Scientist: The target is the RNase H type-1 domain of the putative ribonuclease H protein At1g65750 from Arabidopsis thaliana.

Target sequence: CVGWVKVNTDGASRGNPGLASAGGVLRDCTGAWCGGFSLNIGRCSAPQAELWGVYYGLYFAWEKKVPRVELEVDSEVIVGFLKTGISDSHPLSFLVRLCHGFLQKDWLVRIVHVYREANRLADGLANYAFS

Starting nanobody, numbered sequentially: EVQVVESGGGLVQPGGSLRLSCAASGFSFSESRVYVGWYRQAPGNQHERVAIIRSNGNTEYPDSVKGRFTISRDNAKNTGYLQMNSLKSEDTAVYYCATRLAGGRISLFKYWGQGTQVTVSS

A model of the two together, with the target as the first chain:
């Protein structure tokens, strides 16, 4: 597990679109806390909020100089967009391209789907951004 | 790199007191307009905000802790504090510190610590 950091991210929206937020948690391979964040996004759709969470999770890991990231997201659709890309005409294409900018940097990123139960802290932090 | 670390949790009897600390690094309370907040989560419950202190010193508390908890900050030490008095079993939870650097409208980004466990039990 040397140099790997697990990054769990989530986004939340009160409506689709609606008031939106994102959050994330970073832990190293021993489970040690490496950081956590939340942010208020303004108004956007739920998928947009999730992608902002991914973007800032990657940003946070990059700023901490993490060489190997396991990015865990509880949306199969978002994981799919990150792995295979998205049509240029799709409303999410801009955000997916921003995330791809981080994925193309000089590091290793594994993108993994996880179920909601495994992502509870990131979900909690996203919802705390409304407070 | 910005980092927030809570400390001071532990086991305490009902009626007792604890002081939690929230040490921040990677930015300066003195050079930034910084908000510090304390939140808690007990198993099976939703998160609850228990105190905030703004850069101007203004504080807010929910009724559940008002009069018992006091938030403060020491800008020279880059540290926020939560003094918890007259503790009850209902106060048992993981306590989280969050900090936010004030800036433009987009600076609603909060930095969270890993939490510190507080257990109130005889």
């Amino acid at each position: 597990c040397v140099g790997w950091v697990k990054v769990n991210t989530d986004g939340a929206s009160r409506g689709n679109p609606g008031l939106a937020s994102a959050g994330g948690v970073l832990r190293d391979c021993t489970g040690a806390w490496c950081g956590g964040f939340s942010l208020n996004i303004g108004r956007c759709s739920a998928p947009q909020a999730e992608l902002w969470g991914v973007y800032y999770g990657l940003y946070f890991a990059w700023e901490k100089k993490v060489p190997r990231v396991e990015l865990e997201v509880d949306s199969e659709v978002i994981v799919g967009f990150l792995k295979t890309g998205i049509s240029d005409s799709h409303p999410l294409s801009f955000l997916v391209r921003l995330c791809h900018g981080f994925l193309q940097k000089d590091w290793l990123v594994r993108i993994v789907h996880v179920y909601r139960e495994a992502n509870r802290l990131a979900d909690g932090l996203a919802n705390y951004a409304f407070s | 790199e910005v980092q927030v670390v809570e400390s001071g949790g532990g086991l305490v009897q009902p009626g007792g007191s604890l002081r939690l600390s929230c040490a921040a690094s990677g930015f300066s309370f003195s050079e930034s307009r910084v908000y510090v907040g304390w939140y808690r989560q007990a198993p099976g419950n939703q998160h609850e905000r228990v105190a905030i202190i703004r850069s101007n010193g203004n504080t807010e508390y929910p009724d559940s802790v008002k009069g018992r908890f006091t938030i403060s900050r020491d800008n020279a030490k880059n540290t926020g504090y939560l003094q918890m008095n007259s503790l009850k079993s209902e106060d048992t939870a993981v306590y989280y510190c969050a900090t936010r650097l004030a800036g433009g409208r987009i600076s609603l980004f909060k930095y969270w610590g890993q939490g510190t466990q507080v257990t109130v039990s005889s």

Colleague: The structures are models, and every effect on binding is computed rather than measured.

Scientist: What does L108F, in the binder's CDR3 loop, do?

Colleague: Leu108 has no assignable partners, because the starting nanobody cannot be placed reliably on the target. Predicted affinity stays equally poor. The mutant's placement is uncertain too, and the parent sequence stands.

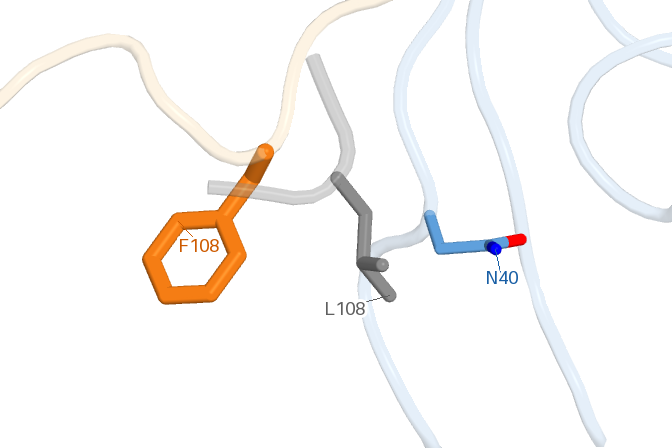
L108F near target Asn40, with the old side chain gray, the new one orange and target residues blue. In every panel, a dashed line is a polar contact in that particular model; some don't hold up in repeat predictions, and the text doesn't count them.

Scientist: And K110G, in the same loop?

Colleague: Lys110 likewise has no trustworthy contacts. The prediction is just as weak as before. Removing this side chain leaves the binding mode unresolved, so the edit is dropped.

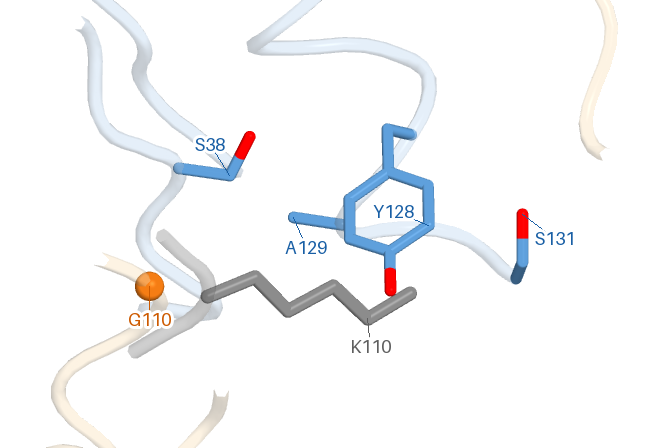
K110G with target Ser38, Tyr128, Ala129 and Ser131.

Scientist: What about F109I, between those two positions?

Colleague: Phe109's partners are also unknown. Predicted affinity increases, and this mutant becomes the parent sequence. The nanobody now adopts a defined position, with Ile109 against target Leu39, on a strand, and Tyr56 and Phe60, on a helix. A branched hydrocarbon plausibly suits this hydrophobic patch, though that doesn't show that a ring cannot fit.

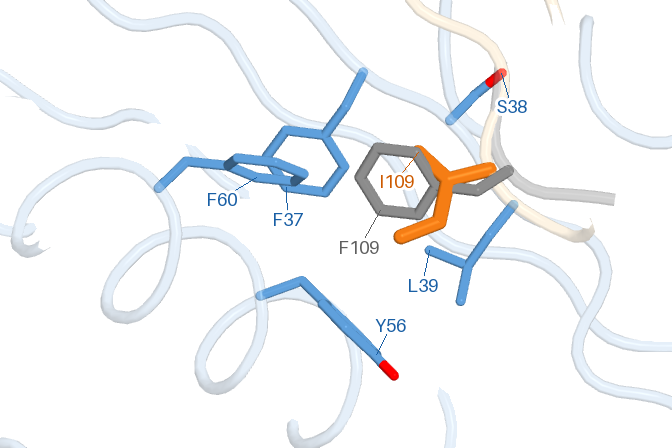
F109I with target Phe37, Leu39, Tyr56 and Phe60.

Scientist: How does R105Y/Y111Q fare?

Colleague: In CDR3, Arg105 grazes target Trp52, Tyr55 and Tyr56, while Tyr111 rests on target Phe60. The pair is computed to be unfavorable and is discarded. The complex becomes uncertain again. Losing the aromatic contact with Phe60 may be responsible, but the two edits can't be separated.

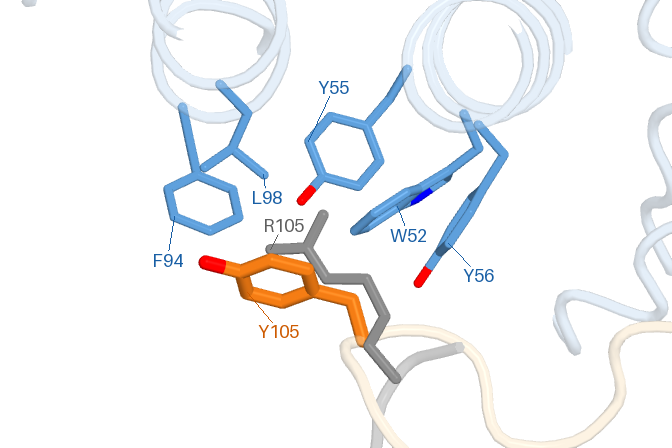
R105Y, with the old binder overlaid on the new pose, near target Trp52, Tyr55 and Tyr56.

Scientist: What happens with R105L/K110W?

Colleague: Arg105 has those same glancing contacts, and Lys110 forms a backbone-to-backbone hydrogen bond with target Ser38. Predicted affinity is about the same, so the parent sequence stays. Leu105 finds no lasting partner, while Trp110 keeps the bond, which needs no particular side chain. Elsewhere, binder His47 gains contact with target Asn127, and binder Glu1 loses its salt bridge to target Lys64.

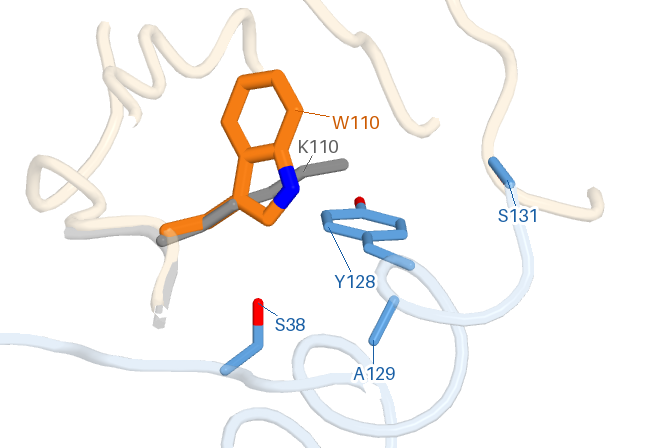
K110W with target Ser38, Tyr128, Ala129 and Ser131.

Scientist: And L108S on its own?

Colleague: Leu108 only brushes target Ser38, Leu39 and Asn40. There is essentially no predicted change, and the edit isn't kept. Serine skims the same strand residues, suggesting that leucine's bulk contributes little here.

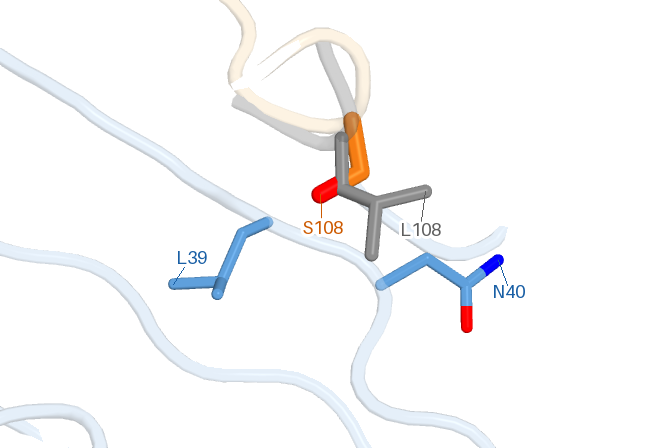
L108S beside target Leu39 and Asn40.

Scientist: What does A102T/I109F do?

Colleague: Ala102, in CDR3, has no persistent target contact, and Ile109 sits against target Leu39, Tyr56 and Phe60. Predicted affinity holds roughly level, leaving the parent sequence in place. Thr102 has no steady partner, while Phe109 covers the same patch plus target Phe37. So phenylalanine can fit, at least alongside Thr102. The contacts don't explain why this mutant docks when the starting nanobody, also carrying Phe109, has no reliable position.

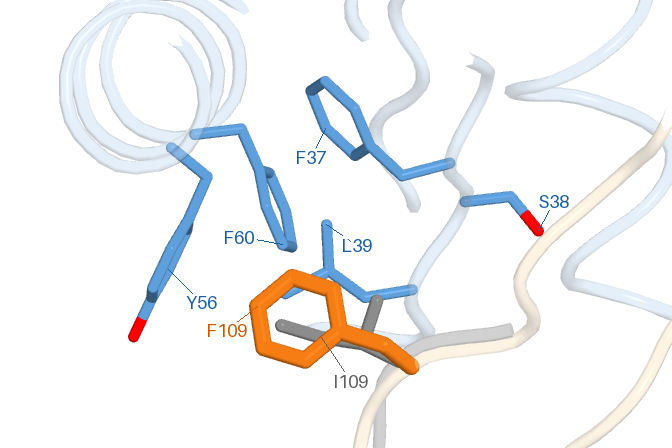
I109F with target Phe37, Leu39, Tyr56 and Phe60.

Scientist: How about L108E/Y111H?

Colleague: Leu108 lightly touches the target strand, and Tyr111 leans on target Phe60. The pair is computed to be about neutral and isn't adopted. Glu108 makes a backbone hydrogen bond with target Asn40, and His111 maintains the Phe60 contact. Histidine's flat ring may stand in for tyrosine's.

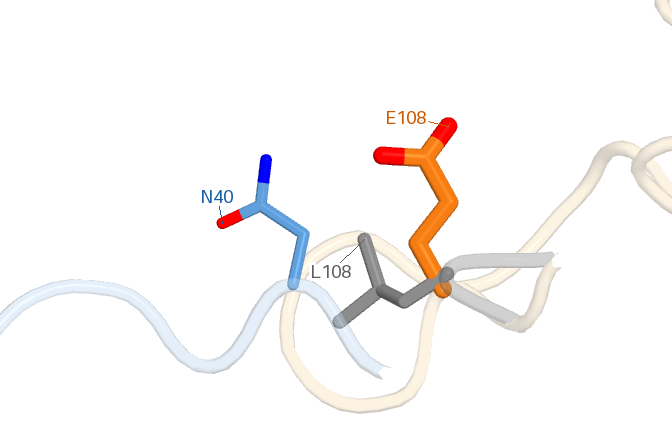
L108E beside target Asn40.

Scientist: What comes of S107P/L108S/K110G?

Colleague: Ser107 has no stable partner, Leu108 grazes the strand, and Lys110 bonds to the backbone of target Ser38. The result is a large predicted gain, and all three edits enter the parent sequence. Pro107 nestles against target Leu39, Ile41, Trp52 and Tyr56. Ser108 and Gly110 pair through their backbones with target Asn40 and Ser38, respectively. Binder Ile106 also gains contact with target Ile41, and binder Trp112 with Ser38.

Proline probably fills a hydrophobic site while stiffening the loop. Neither other edit helps alone in its earlier background, but S107P is never isolated, so the credit belongs to the combination.

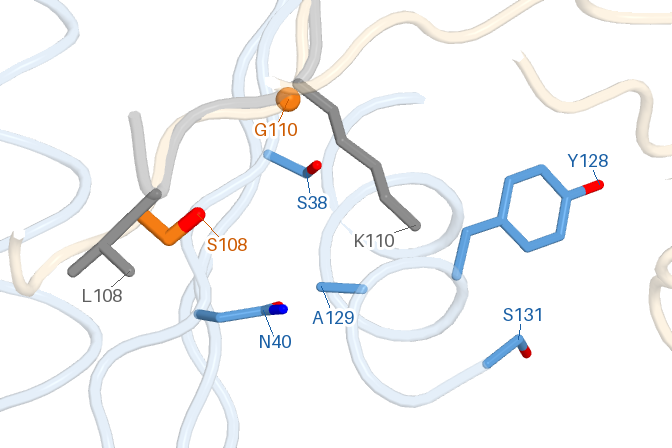
K110G and L108S with target Ser38, Asn40 and Tyr128.

Scientist: And Y35N/G104R?

Colleague: Neither Tyr35 in CDR1 nor Gly104 in CDR3 touches the target consistently. Predicted affinity increases slightly, and both edits carry forward. The new residues make no regular contact either, so the interface offers no direct explanation.

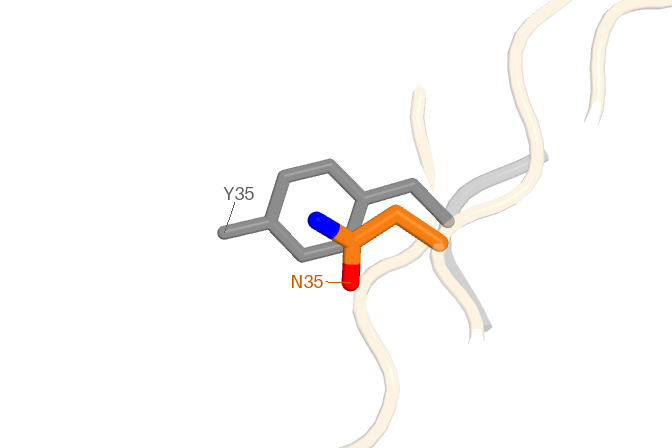
Y35N, with no target residue close enough to draw.

Scientist: What about I106L?

Colleague: Ile106, in CDR3, lies against target Ile41. The edit is computed to be slightly favorable and joins the parent sequence. Leu106 reaches both Ile41 and its neighbor Asn40. Moving the branch point farther from the backbone may let it lie more comfortably along the strand.

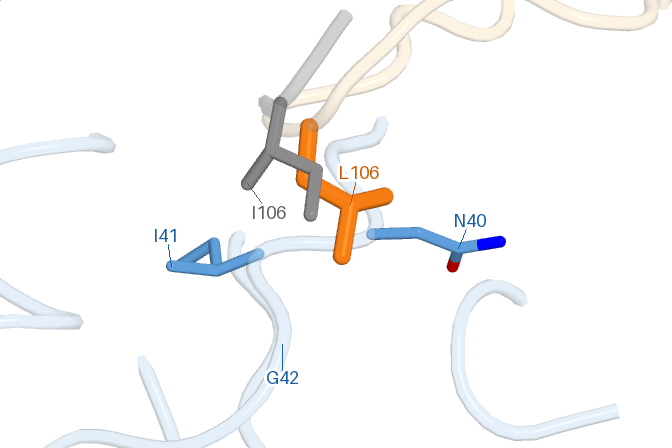
I106L with target Asn40, Ile41 and Gly42.

Scientist: How does L106T/S108M compare?

Colleague: Leu106 contacts target Asn40 and Ile41, and Ser108 bonds to the Asn40 backbone. Predicted affinity hardly moves, and neither edit is retained. Thr106 still meets Ile41, while Met108 keeps the bond and also rests against Asn40. Binder Pro107 and Ile109 lose touch with target Trp52 and Phe60, respectively, as other binder residues gain contacts with target Tyr128 and Ser131. These shifts may offset each other.

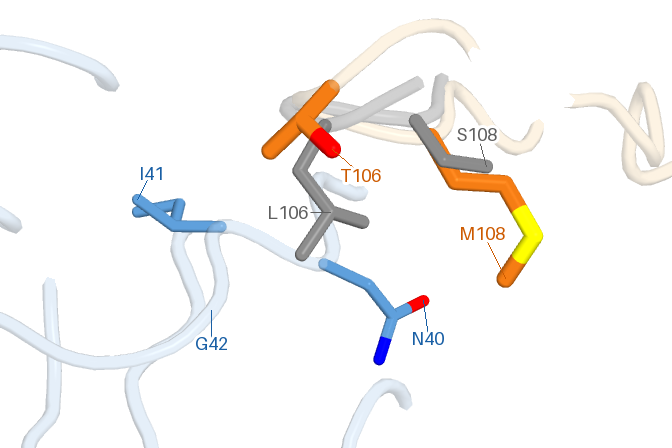
S108M and L106T with target Asn40, Ile41 and Gly42.

Scientist: What does S32Y do in CDR1?

Colleague: Ser32 has no sustained contact with the target. The computed effect is negligible, so serine stays. Tyr32 doesn't engage the target either, and new framework contacts with target Leu121, Tyr128 and Ser131 bring no evident benefit.

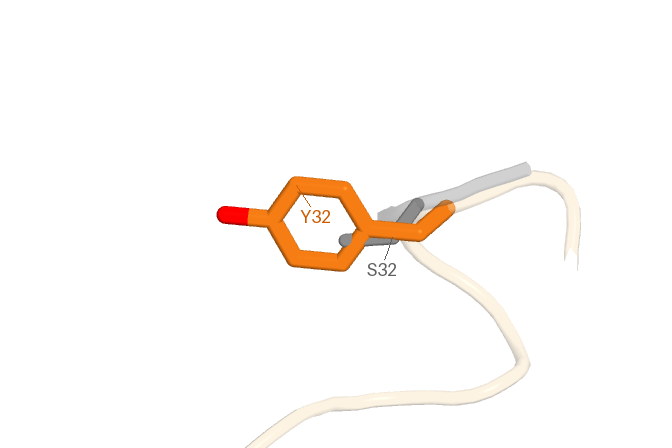
S32Y, with no target residue within drawing distance.

Scientist: And I109M/Y111N?

Colleague: Ile109 presses against target Tyr56 and Phe60, and Tyr111 also covers Phe60. Predicted affinity decreases sharply, and the parent sequence is kept. Met109 contacts target Phe37 and Leu39 on the strand instead of the helix, while Asn111 only skims target Gly36 and Phe60. Binder Pro107 also loses target Trp52, and binder Trp112 loses Gly36. A weaker hold on the aromatic helix face is the likely cause, though neither edit can be blamed alone.

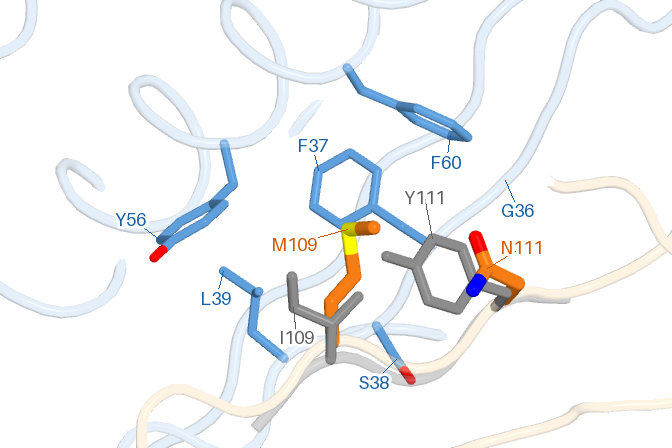
I109M and Y111N with target Gly36, Phe37, Leu39, Tyr56 and Phe60.

Scientist: What happens with S108N/G110A?

Colleague: Ser108 and Gly110 make the backbone bonds to target Asn40 and Ser38. Predicted affinity is essentially unchanged, and the edits are left out. Both bonds survive, although a few framework contacts shift. This again suggests that the main chain matters most at these positions.

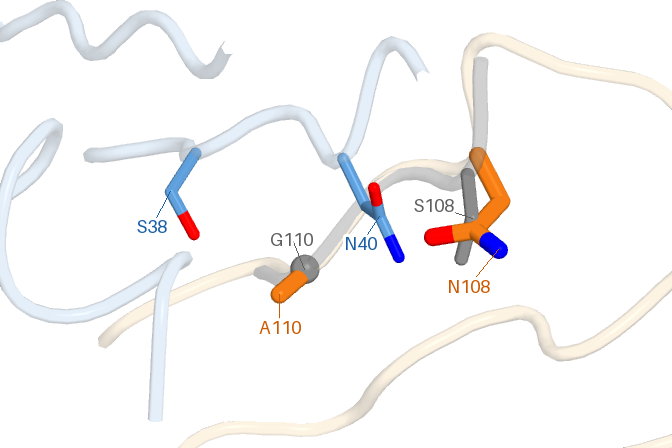
S108N and G110A with target Ser38 and Asn40.

Scientist: How about L101I/A102T?

Colleague: Leu101 and Ala102, both in CDR3, lack steady target partners. There is a predicted gain, and the mutant becomes the parent sequence. Ile101 and Thr102 make no lasting contacts that would explain it. Both are beta-branched and might restrict the loop's shape, but that is conjecture.

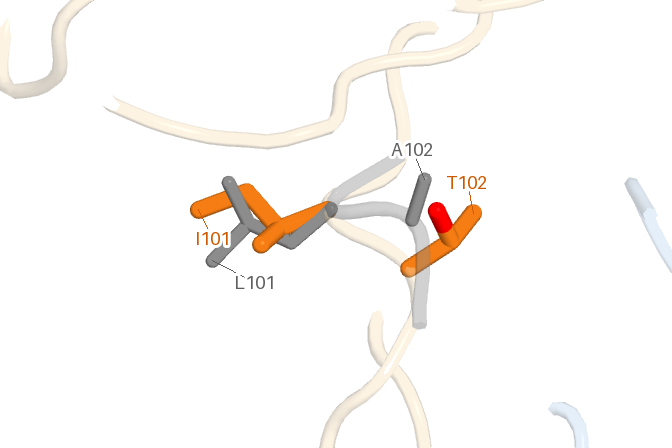
L101I and A102T, with no target residue near enough to show.

Scientist: Which design is best overall?

Colleague: The one carrying Y35N/L101I/A102T/G104R/I106L/S107P/L108S/F109I/K110G. It shows a large predicted gain over the start and a confidently modeled interface.

Its sequence: EVQVVESGGGLVQPGGSLRLSCAASGFSFSESRVNVGWYRQAPGNQHERVAIIRSNGNTEYPDSVKGRFTISRDNAKNTGYLQMNSLKSEDTAVYYCATRITGRRLPSIGYWGQGTQVTVSS

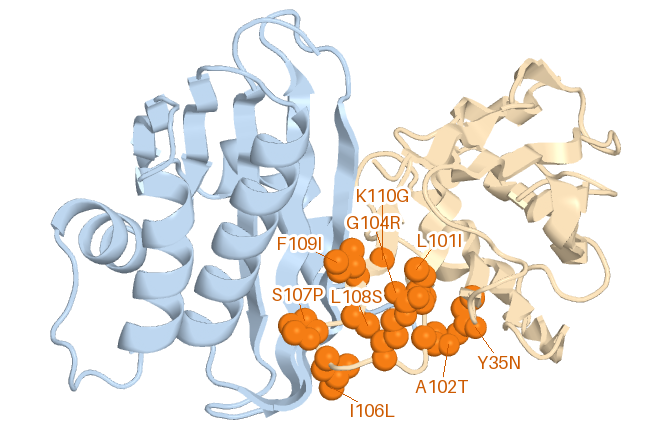
The whole final complex, with the target pale blue, the binder pale orange and side chains that differ from the start as orange spheres.

Scientist: So what does this target want from a binder?

Colleague: The predictions favor a segment that pairs with the target's strand while laying hydrophobic side chains against the neighboring helix. Binder Ser108, Gly110 and Trp112 form backbone hydrogen bonds with target Asn40, Ser38 and Gly36, respectively. Positions 108 and 110 accept varied side chains.

For the hydrophobic surface, the models favor binder Leu106 against target Ile41, and binder Pro107 against target Ile41, Trp52 and Tyr56. Position 109 suits a hydrophobic residue that reaches Tyr56 and Phe60, such as isoleucine or, in one background, phenylalanine. Position 111 suits a ring against Phe60.

Around that core, binder Tyr39, His47 and Trp112 contact target Tyr128, binder Tyr39, Ile52 and Arg100 meet target Phe130, and binder Glu1 forms a salt bridge with target Lys64. No edit probes those binder positions.

The predictions argue against loosening the contacts with the aromatic helix face. Both mutants with an amide side chain at 111 show predicted losses, although each carries a second edit. Extra contacts at the periphery don't reliably raise predicted affinity.